# Side-chain replacements in an antibody Fv against ATP synthase epsilon chain

The target was the ATP synthase epsilon chain of *Mycobacterium tuberculosis*: AELNVEIVAVDRNIWSGTAKFLFTRTTVGEIGILPRHIPLVAQLVDDAMVRVEREGEKDLRIAVDGGFLSVTEEGVSILAESAEFESEIDEAAAKQDSESDDPRIAARGRARLRAVGAID

The starting Fv, numbered sequentially along each chain, was: VH: EVQLVQSGAEVKKPGSSVKVSCKASGGIFIFFIYSWVRQAPGQGLEWMGGIFPVFDKLNYAQKFQGRVTITADESTSTAYMELSSLRSEDTAVYYCARKNLLSLPSLRGQTSWGQGTLVTVSS VL: NFMLTQPHSVSESPGKTVTISCTRSSGSTGPLTVYWYQQRPGSAPTTVIYRNDKRPSGVPDRFSGSIDSSSNSASLTISGLKTEDEADYYCQSHGISELDLVFGGGTKLTVL

Modelled complex:
């Protein structure tokens, strides 16, 4: 069985497709979603990275700024204020942002660093 | 099933203001974008602005900037649109519409419309 | 900002197929996501197609939508045309933000 996934940002469509597994971090802990996971709605941490594992393809890693996760029998939806794929991220810019005095910019920087694998 | 119920028709004088309400039911109020769209007699649909409560995002069409105020009240699940300095050309049916961006993958982005509110501006 | 252009009117006989076009103005970039609304006289619009090609529950499968990226356009196709299909049809897209809606001018469909 496969998991239907929707990842949407307000200012762009991010990704729709199927996956074997989705992993992210919520305000109450890390969570992994397999097909037919029980229903839930959760808020993502402000510096979250979403990992989508697909059959026979490279994992998708997505930096999420301000997001919510919704799981149903049909799949999982993520709504974010903004989001970026690993491939779109400038690591040096993300590191600079992560050091910002502005908590929102710093959180976005950390999410982007997590997506590229520079931090955990 | 009816998801958006708007306030009743209004007759207004030029120079006054009107505030139209849009009571939502079903779903979690803050995860919808609420859009206001008007239609003058014999004319097409004209977007006025929209609000996304979960992120406190609010945009107005340039034509209405300065005259329109869009708000949302989570406690009553109601969106509002107020239009000030009314003119005769503001006579129109005013619609609210919403779409859910945090929904089942098969249903994401589907739009529901309110029944419309006729606002007549005449002396 | 961009515009969506629709024909002002189209007509066709019952049982036939009609296609209504919706063309985004040149100079606009990004994916084209289009919604189609039906509006009968005196009524609020209702959605017949969302996100390019998806049908809400209750909309007959003779309504279909498509996107042509090379021509920067969308189409609503109604096959097996019935007299109750006579209505105004609007396409709608958005800019970069999902909040910023753009409507086409509307197409009056007459079923003769």
């Amino acid at each position: 069985a496969e998991l239907n996934v929707e990842i949407v940002a307000v200012d762009r469509n991010i990704w729709s497709g199927t996956a074997k597994f989705l992993f992210t971090r919520t305000t109450v802990g890390e969570i992994g979603i397999l097909p037919r996971h029980i229903p839930l709605v959760a808020q993502l941490v402000d510096d979250a990275m979403v990992r989508v594992e697909r059959e026979g393809e490279k994992d998708l890693r997505i930096a999420v700024d301000g997001g919510f996760l919704s799981v149903t029998e049909e799949g999982v939806s993520i709504l974010a204020e903004s989001a970026e794929f690993e491939s779109e991220i400038d690591e040096a810019a993300a590191k600079q942002d992560s050091e910002s005095d502005d908590p929102r910019i710093a959180a976005r920087g950390r999410a982007r660093l997590r997506a590229v694998g520079a931090i955990d | 099933e009816v998801q958006l119920v708007q306030s009743g028709a209004e007759v207004k004088k030029p120079g006054s203001s009107v505030k139209v309400s849009c009571k939502a039911s079903g779903g979690i109020f803050i995860f919808f974008i609420y859009s206001w769209v008007r239609q003058a007699p014999g004319q097409g649909l004209e977007w006025m602005g929209g609000i996304f409560p979960v992120f406190d995002k609010l945009n107005y069409a340039q034509k209405f900037q300065g005259r329109v105020t869009i708000t949302a009240d989570e406690s009553t699940s109601t969106a509002y649109m107020e239009l000030s300095s009314l003119r005769s050309e503001d006579t129109a049916v005013y619609y609210c519409a919403r779409k859910n961006l945090l929904s089942l993958p098969s249903l994401r982005g589907q739009t529901s419309w309110g029944q419309g509110t006729l606002v007549t501006v005449s002396s | 900002n961009f515009m969506l252009t629709q024909p002002h009117s189209v007509s066709e006989s019952p049982g036939k197929t009609v296609t209504i076009s919706c063309t985004r103005s040149s100079g606009s970039t990004g994916p084209l996501t289009v919604y189609w609304y039906q509006q009968r006289p005196g009524s609020a619009p209702t959605t017949v197609i969302y996100r390019n090609d998806k049908r809400p529950s209750g909309v007959p499968d003779r309504f279909s939508g498509s996107i042509d990226s090379s021509s920067n356009s969308a189409s609503l196709t109604i096959s097996g045309l019935k007299t109750e299909d006579e209505a105004d049809y609007y396409c709608q897209s958005h800019g970069i933000s999902e909040l910023d809606l753009v409507f086409g001018g509307g197409t009056k469909l007459t079923v003769l």

All structures and outcomes here are computed predictions, not laboratory measurements.

## Variant 1: heavy P105Y + R108T

Heavy P105Y + R108T, both in CDR-H3, slightly weakened predicted binding. The proline had rested against target E6, while the arginine had formed a salt bridge with E6 and touched target V8. Tyrosine found no steady partner and threonine only grazed E6. New contacts from neighboring loop residues apparently fell short of compensating, and the starting design remained the baseline.

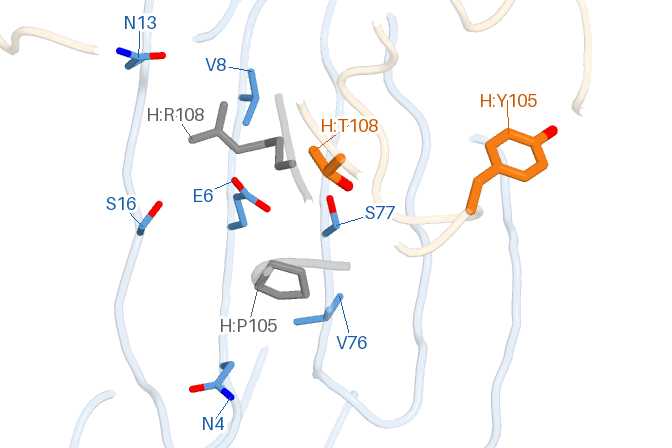
Heavy P105Y + R108T near target E6 and V8, with old side chains in gray, new ones in orange and target residues in blue. These views use one predicted model apiece and draw its polar contacts as dashes; some don't hold up in repeat predictions, and the text doesn't count them.

## Variant 2: light S97H

With light S97H in CDR-L3, predicted binding was about the same. Serine had hydrogen-bonded to target D11, and histidine lay against that residue instead. The hydrogen bond therefore seemed replaceable, but the exchange offered no advantage and was not kept.

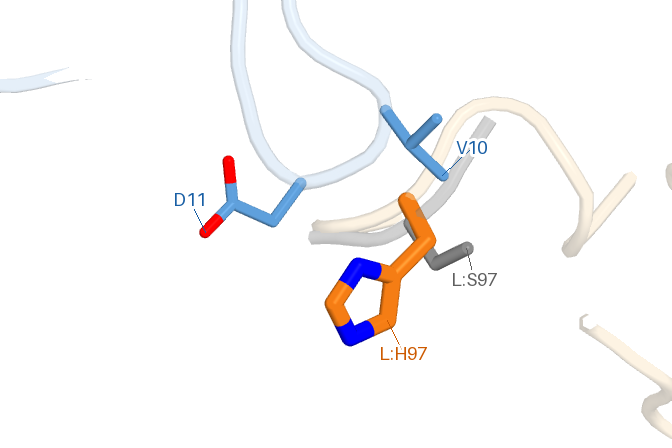
Light S97H beside target V10 and D11.

## Variant 3: heavy F31I + S103F

Predicted binding was weaker after heavy F31I + S103F. In CDR-H1, isoleucine preserved the contact with target F68. In CDR-H3, phenylalanine kept the backbone hydrogen bond to target S77, added one to S70 and spread across E6, T72, G75 and V76. However, the pose shifted, and heavy K57 lost its salt bridge with target E81. The added bulk may have won local contacts at the expense of distant ones. Neither replacement was retained.

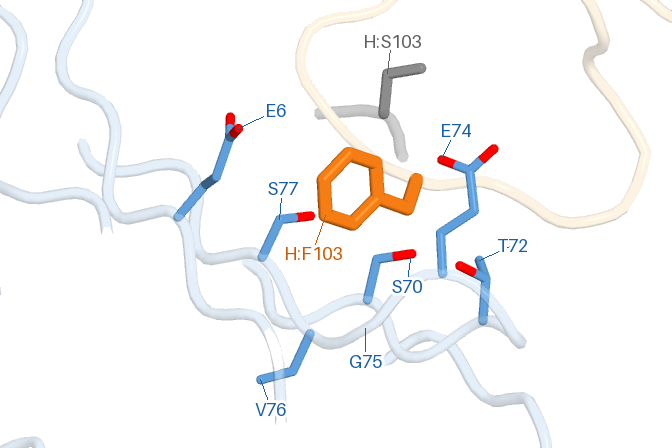
Heavy S103F among target E6, S70, T72 and S77.

## Variant 4: heavy P105F + R108G

Heavy P105F + R108G left predicted binding essentially unchanged. Phenylalanine lay against target S70 and T72, whereas proline had met E6, and glycine gave up the arginine's salt bridge to E6. Either the aromatic contacts offset that loss or the bridge had contributed little. The baseline stayed as it was.

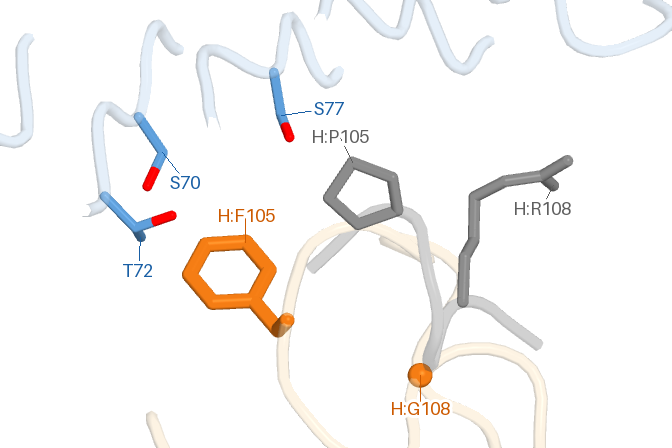
Heavy P105F + R108G near target S70, T72 and S77, with the old binder laid onto the new pose.

## Variant 5: heavy F52W + L102S

Heavy F52W + L102S made predicted binding far weaker. Tryptophan in CDR-H2 kept the contacts with target V10 and L79 and added A9. The leucine in CDR-H3 had covered target strand residues F68, S70, S77, I78 and L79, but serine only brushed E6 and S77, and the pose moved. Putting a small polar group over this largely hydrophobic patch was the likelier cause, although the tryptophan could have contributed. Both were discarded.

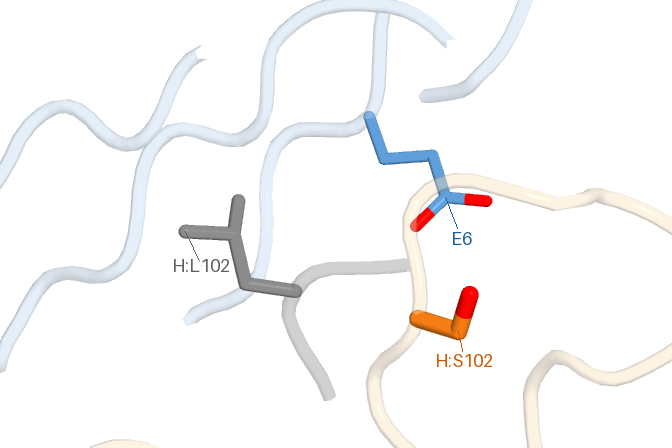
Heavy L102S near target E6, with the old binder laid onto the new pose.

## Variant 6: heavy L104P + light E98H

Heavy L104P + light E98H made predicted binding far stronger. Proline touched target T72 and E74 as leucine had, and nearby heavy S106 gained a backbone hydrogen bond to E74. Histidine preserved the backbone pairing with target V10, settled against that residue and hydrogen-bonded to target N13.

Proline may have stiffened CDR-H3, and removing the glutamate may have eased repulsion near target D11, but their shares could not be separated. This variant became the baseline.

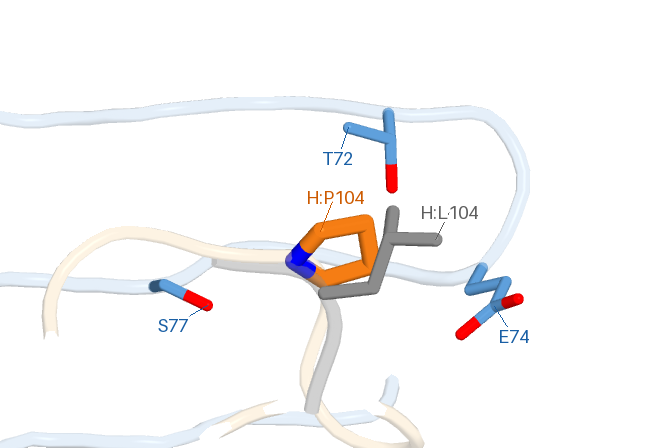
Heavy L104P beside target T72, E74 and S77.

## Variant 7: heavy P104K + light S97N

Predicted binding held about level with heavy P104K + light S97N. Lysine kept the proline's contacts with target T72 and E74 and added a salt bridge to E73. Asparagine, like serine, touched target V10 and D11. The new bridge brought no net benefit, perhaps because pairing charges costs them some hydration, or because light H98 lost its bond to target N13. The pair was not adopted.

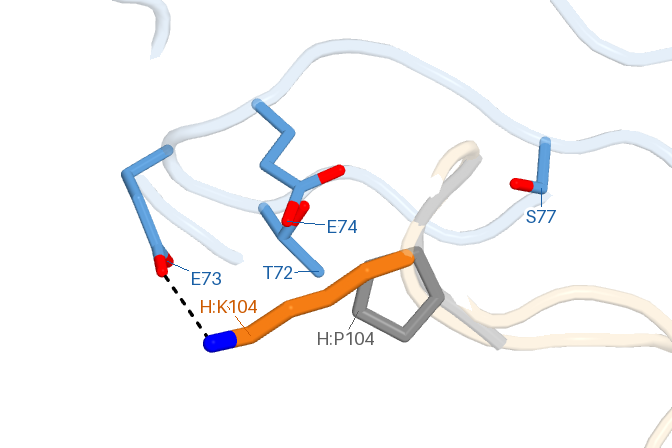
Heavy P104K beside target T72, E73 and E74.

## Variant 8: heavy F52L + light S97K

Heavy F52L + light S97K had little effect on predicted binding. Leucine still reached target V10 but no longer L79, and lysine had no lasting contact where serine had met target V10 and D11. This suggested that a smaller hydrophobic residue could serve at heavy 52 and that the contacts of light 97 were dispensable. The baseline was unchanged.

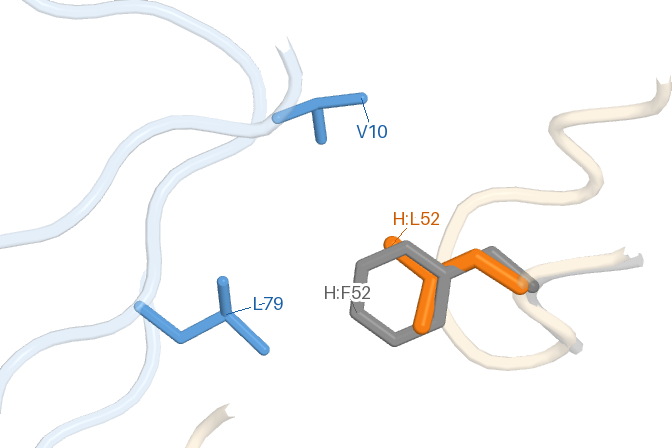
Heavy F52L near target V10 and L79.

## Variant 9: heavy S103G

Heavy S103G gave slightly stronger predicted binding. The hydrogen bond to target S77 came from the backbone, so it survived removal of the side chain. Elsewhere, heavy R108 and light R51 gained hydrogen bonds to target S16. Glycine allows backbone angles that other residues resist, which may have let the loop settle more comfortably. The replacement joined the baseline.

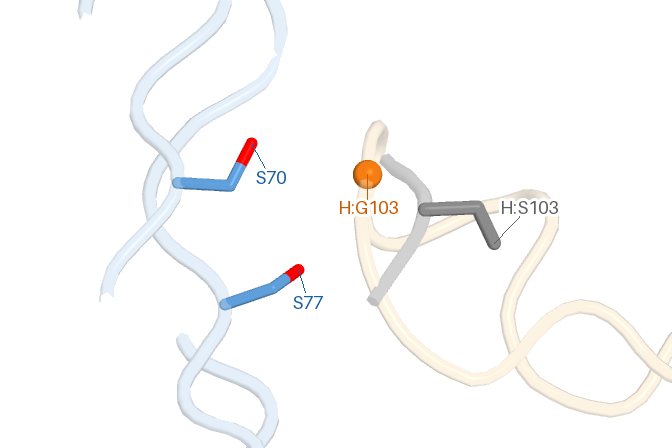
Heavy S103G beside target S70 and S77.

## Variant 10: heavy P104L + P105H

Under heavy P104L + P105H, predicted binding weakened. Leucine left target T72 and extended over E6 and the stretch from E74 to S77. Histidine kept most of its proline's contacts and added hydrogen bonds to target E6. Meanwhile, heavy S106 lost its backbone bond to target E74, and heavy R108 lost its bonds to target N13 and S16. Removing both prolines may have loosened the loop shape behind those interactions. The baseline kept them.

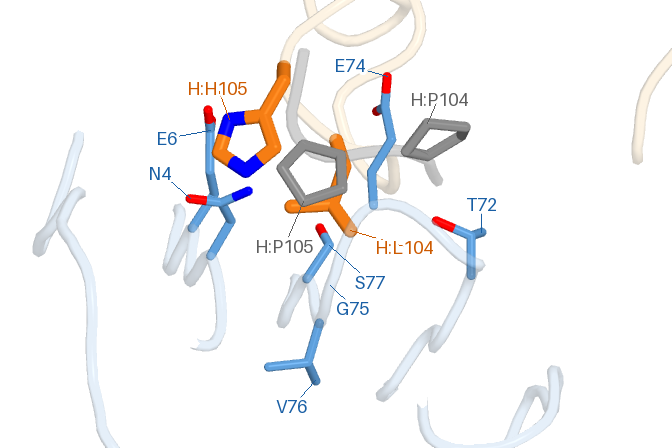
Heavy P104L + P105H among target N4, E6, E74 and S77.

## Variant 11: heavy R108L

Heavy R108L produced no appreciable change in predicted binding. Arginine had supplied a salt bridge to target E6, hydrogen bonds to N13 and S16, and contact with V8. Leucine simply leaned against E6. Although not carried forward, this single replacement suggested that the whole polar network was worth little more than a plain nonpolar contact.

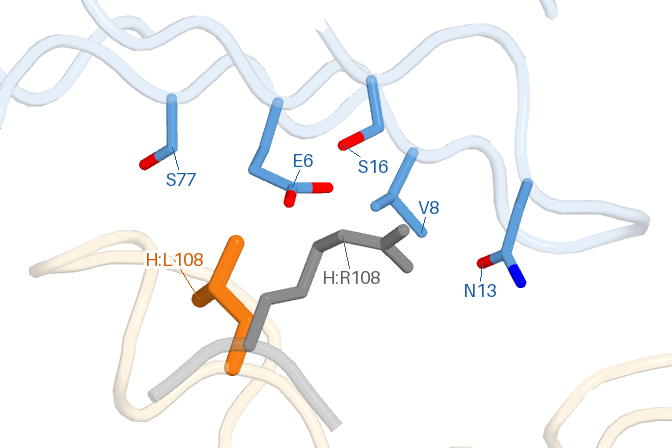
Heavy R108L near target E6, V8, N13 and S16.

## Variant 12: heavy F31W + S106K

Predicted binding was much weaker with heavy F31W + S106K. Tryptophan held on to target V41 but lost F68, and lysine made neither the backbone nor the side-chain hydrogen bond that serine had made to target E74. Heavy L102 also came away from target F68 and S70. Disturbance of the hydrophobic patch, release of the E74 loop or both could have been responsible. The variant was set aside.

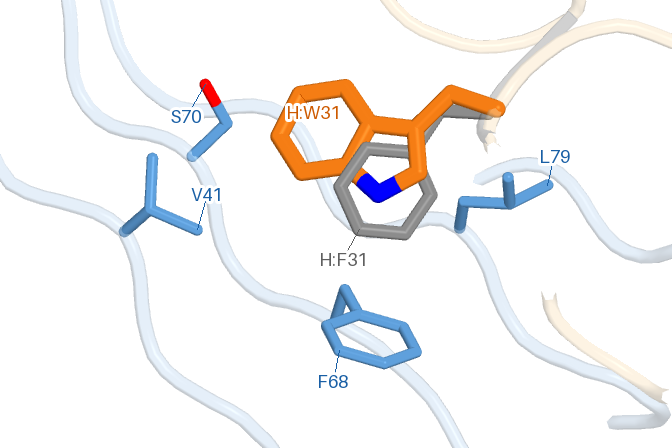
Heavy F31W near target V41, F68 and L79.

## Variant 13: heavy G103S + light S97F

Heavy G103S + light S97F sharply weakened predicted binding. Serine kept the backbone bond to target S77, while phenylalanine retained contact with target D11 but not V10. Heavy L102 lost target F68, and heavy P104 lost target T72. Since glycine had earlier brought only a slight gain, the phenylalanine probably shared the blame. Yet light 97 had tolerated histidine, asparagine and lysine, and the contacts did not fully explain so large a drop. The baseline stood.

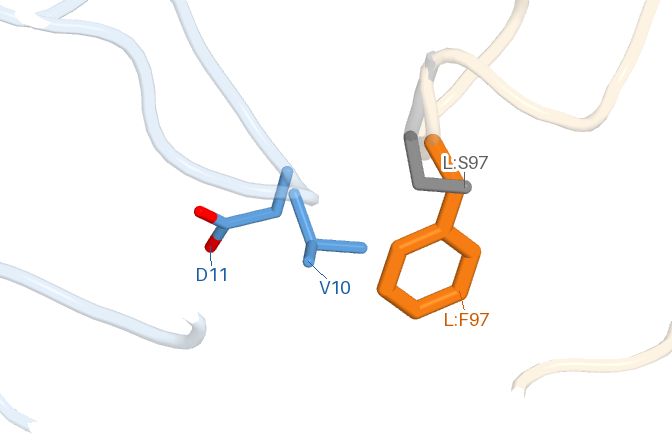
Light S97F beside target V10 and D11.

## Variant 14: heavy P105H + light H98L

Weaker predicted binding followed heavy P105H + light H98L. The new histidine hydrogen-bonded to target E6 and E74 but gave up the proline's contacts with N4 and G75. Leucine maintained the backbone pairing with target V10 while losing V8 and the hydrogen bond to N13. Heavy L102 also slipped from target S77 and I78. Either replacement could have caused the decline, and neither was kept.

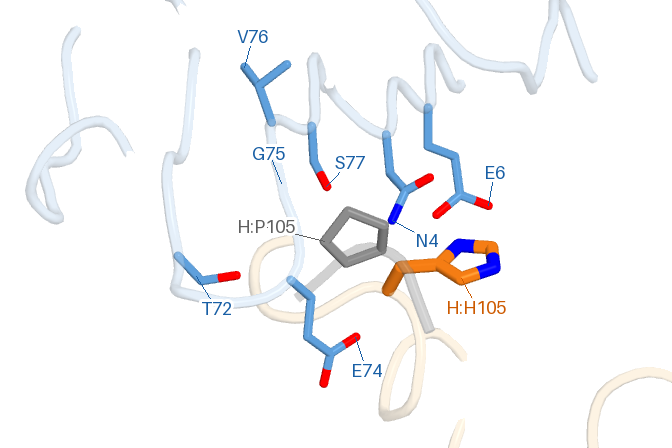
Heavy P105H among target N4, E6, E74 and G75.

## Variant 15: heavy R108I + light L99I

Predicted binding grew stronger with heavy R108I + light L99I. At heavy 108, isoleucine traded the arginine's salt bridge and hydrogen bonds for close contact with target E6 and S77. Light 99 only skimmed target V10 before and after.

Because leucine at heavy 108 had been neutral, isoleucine's branching near the backbone may have offered a better fit. An indirect effect of light L99I on CDR-L3 was also possible. Both replacements entered the baseline.

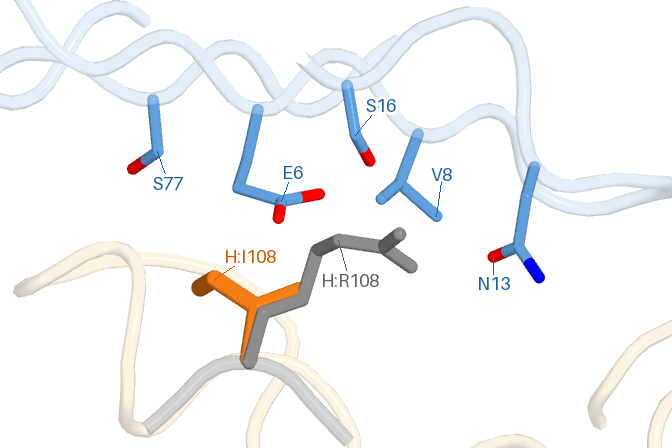
Heavy R108I near target E6, V8 and S77.

## Variant 16: heavy F31A + K57R

Heavy F31A + K57R led to weaker predicted binding. Alanine could not reach target V41 and F68 as phenylalanine had, and only grazed L79. In CDR-H2, arginine conserved the salt bridge with target E81 but lost the lysine's contact with V10. Loss of the aromatic ring seemed the more probable cause, though it was not tested alone. The baseline was retained.

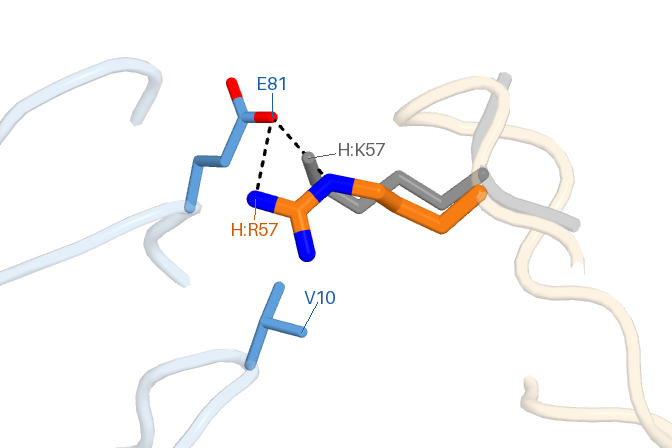
Heavy K57R beside target V10 and E81.

## Variant 17: heavy L102F + P104L

With heavy L102F + P104L, predicted binding roughly matched the baseline. Phenylalanine still covered target F68, S70 and L79, exchanging S77 and I78 for V41 and L69. Leucine at heavy 104 met target T72 and E74 as proline had. The patch thus appeared to accept another large hydrophobic residue, and proline at heavy 104 did not seem essential. Neither replacement was taken up.

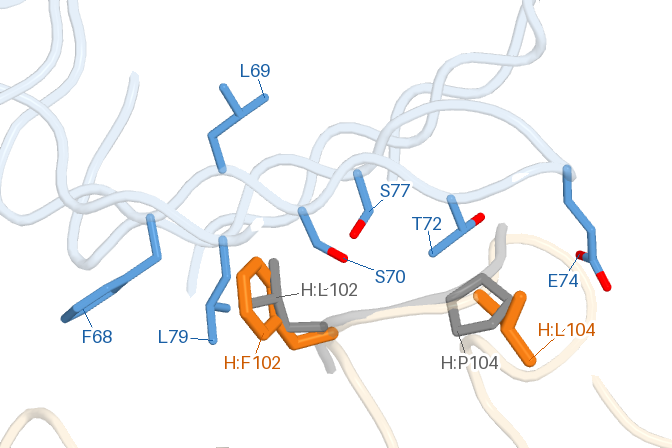
Heavy L102F + P104L near target F68, T72, E74 and L79.

## Variant 18: heavy G103E + P105E

Heavy G103E + P105E left predicted binding far weaker. Heavy 103 kept its backbone bond to target S77, but heavy 105 lost target N4 and G75, retaining only E74. Heavy S106 also lost a hydrogen bond to target E74. The added carboxylates probably met repulsion from target E6 and E74, and losing glycine and proline may have altered the turn. The pair was rejected.

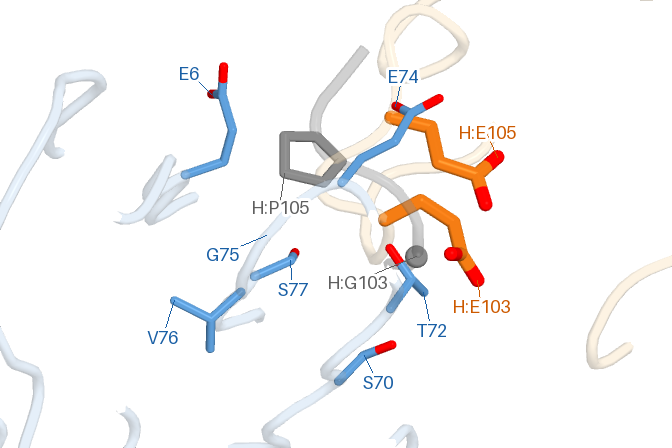
Heavy G103E + P105E among target E6, E74 and S77.

## The final design and what the target favors

Variant 15 ranked best overall, with far stronger predicted binding than the start. It carried heavy S103G + L104P + R108I and light E98H + L99I.

Its sequence was: VH: EVQLVQSGAEVKKPGSSVKVSCKASGGIFIFFIYSWVRQAPGQGLEWMGGIFPVFDKLNYAQKFQGRVTITADESTSTAYMELSSLRSEDTAVYYCARKNLLGPPSLIGQTSWGQGTLVTVSS VL: NFMLTQPHSVSESPGKTVTISCTRSSGSTGPLTVYWYQQRPGSAPTTVIYRNDKRPSGVPDRFSGSIDSSSNSASLTISGLKTEDEADYYCQSHGISHIDLVFGGGTKLTVL

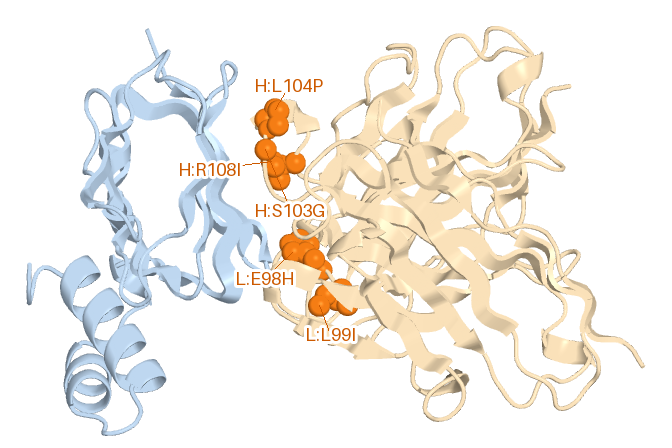
The final complex, with the target in pale blue, the binder in pale orange and side chains that differ from the start as orange spheres.

The predictions favored hydrophobic cover over target V10, V41, F68 and L79, supplied by heavy F31, F52, V54, F55, L101 and L102, with heavy K57 pairing with target E81 alongside. Heavy 102 accepted leucine or phenylalanine, as did heavy 52. Phenylalanine was the safest choice at heavy 31, although every alternative came with a second replacement.

Along target T72 to S77, the predictions favored a compact CDR-H3: glycine at heavy 103 for a backbone bond, proline at 105 and serine at 106 to hydrogen-bond with target E74. Heavy 104 held proline but appeared more permissive, and heavy 108 needed no charge, with isoleucine in the best design. In CDR-L3, they favored histidine at light 98, its backbone paired with target V10.

Judging from paired replacements, the choices to avoid were a small polar residue at heavy 102, phenylalanine at heavy 103 or light 97, and acidic residues facing target E6 and E74. Extra salt bridges and hydrogen bonds did not reliably strengthen predicted binding, so preserving hydrophobic cover and loop shape appeared the better priority.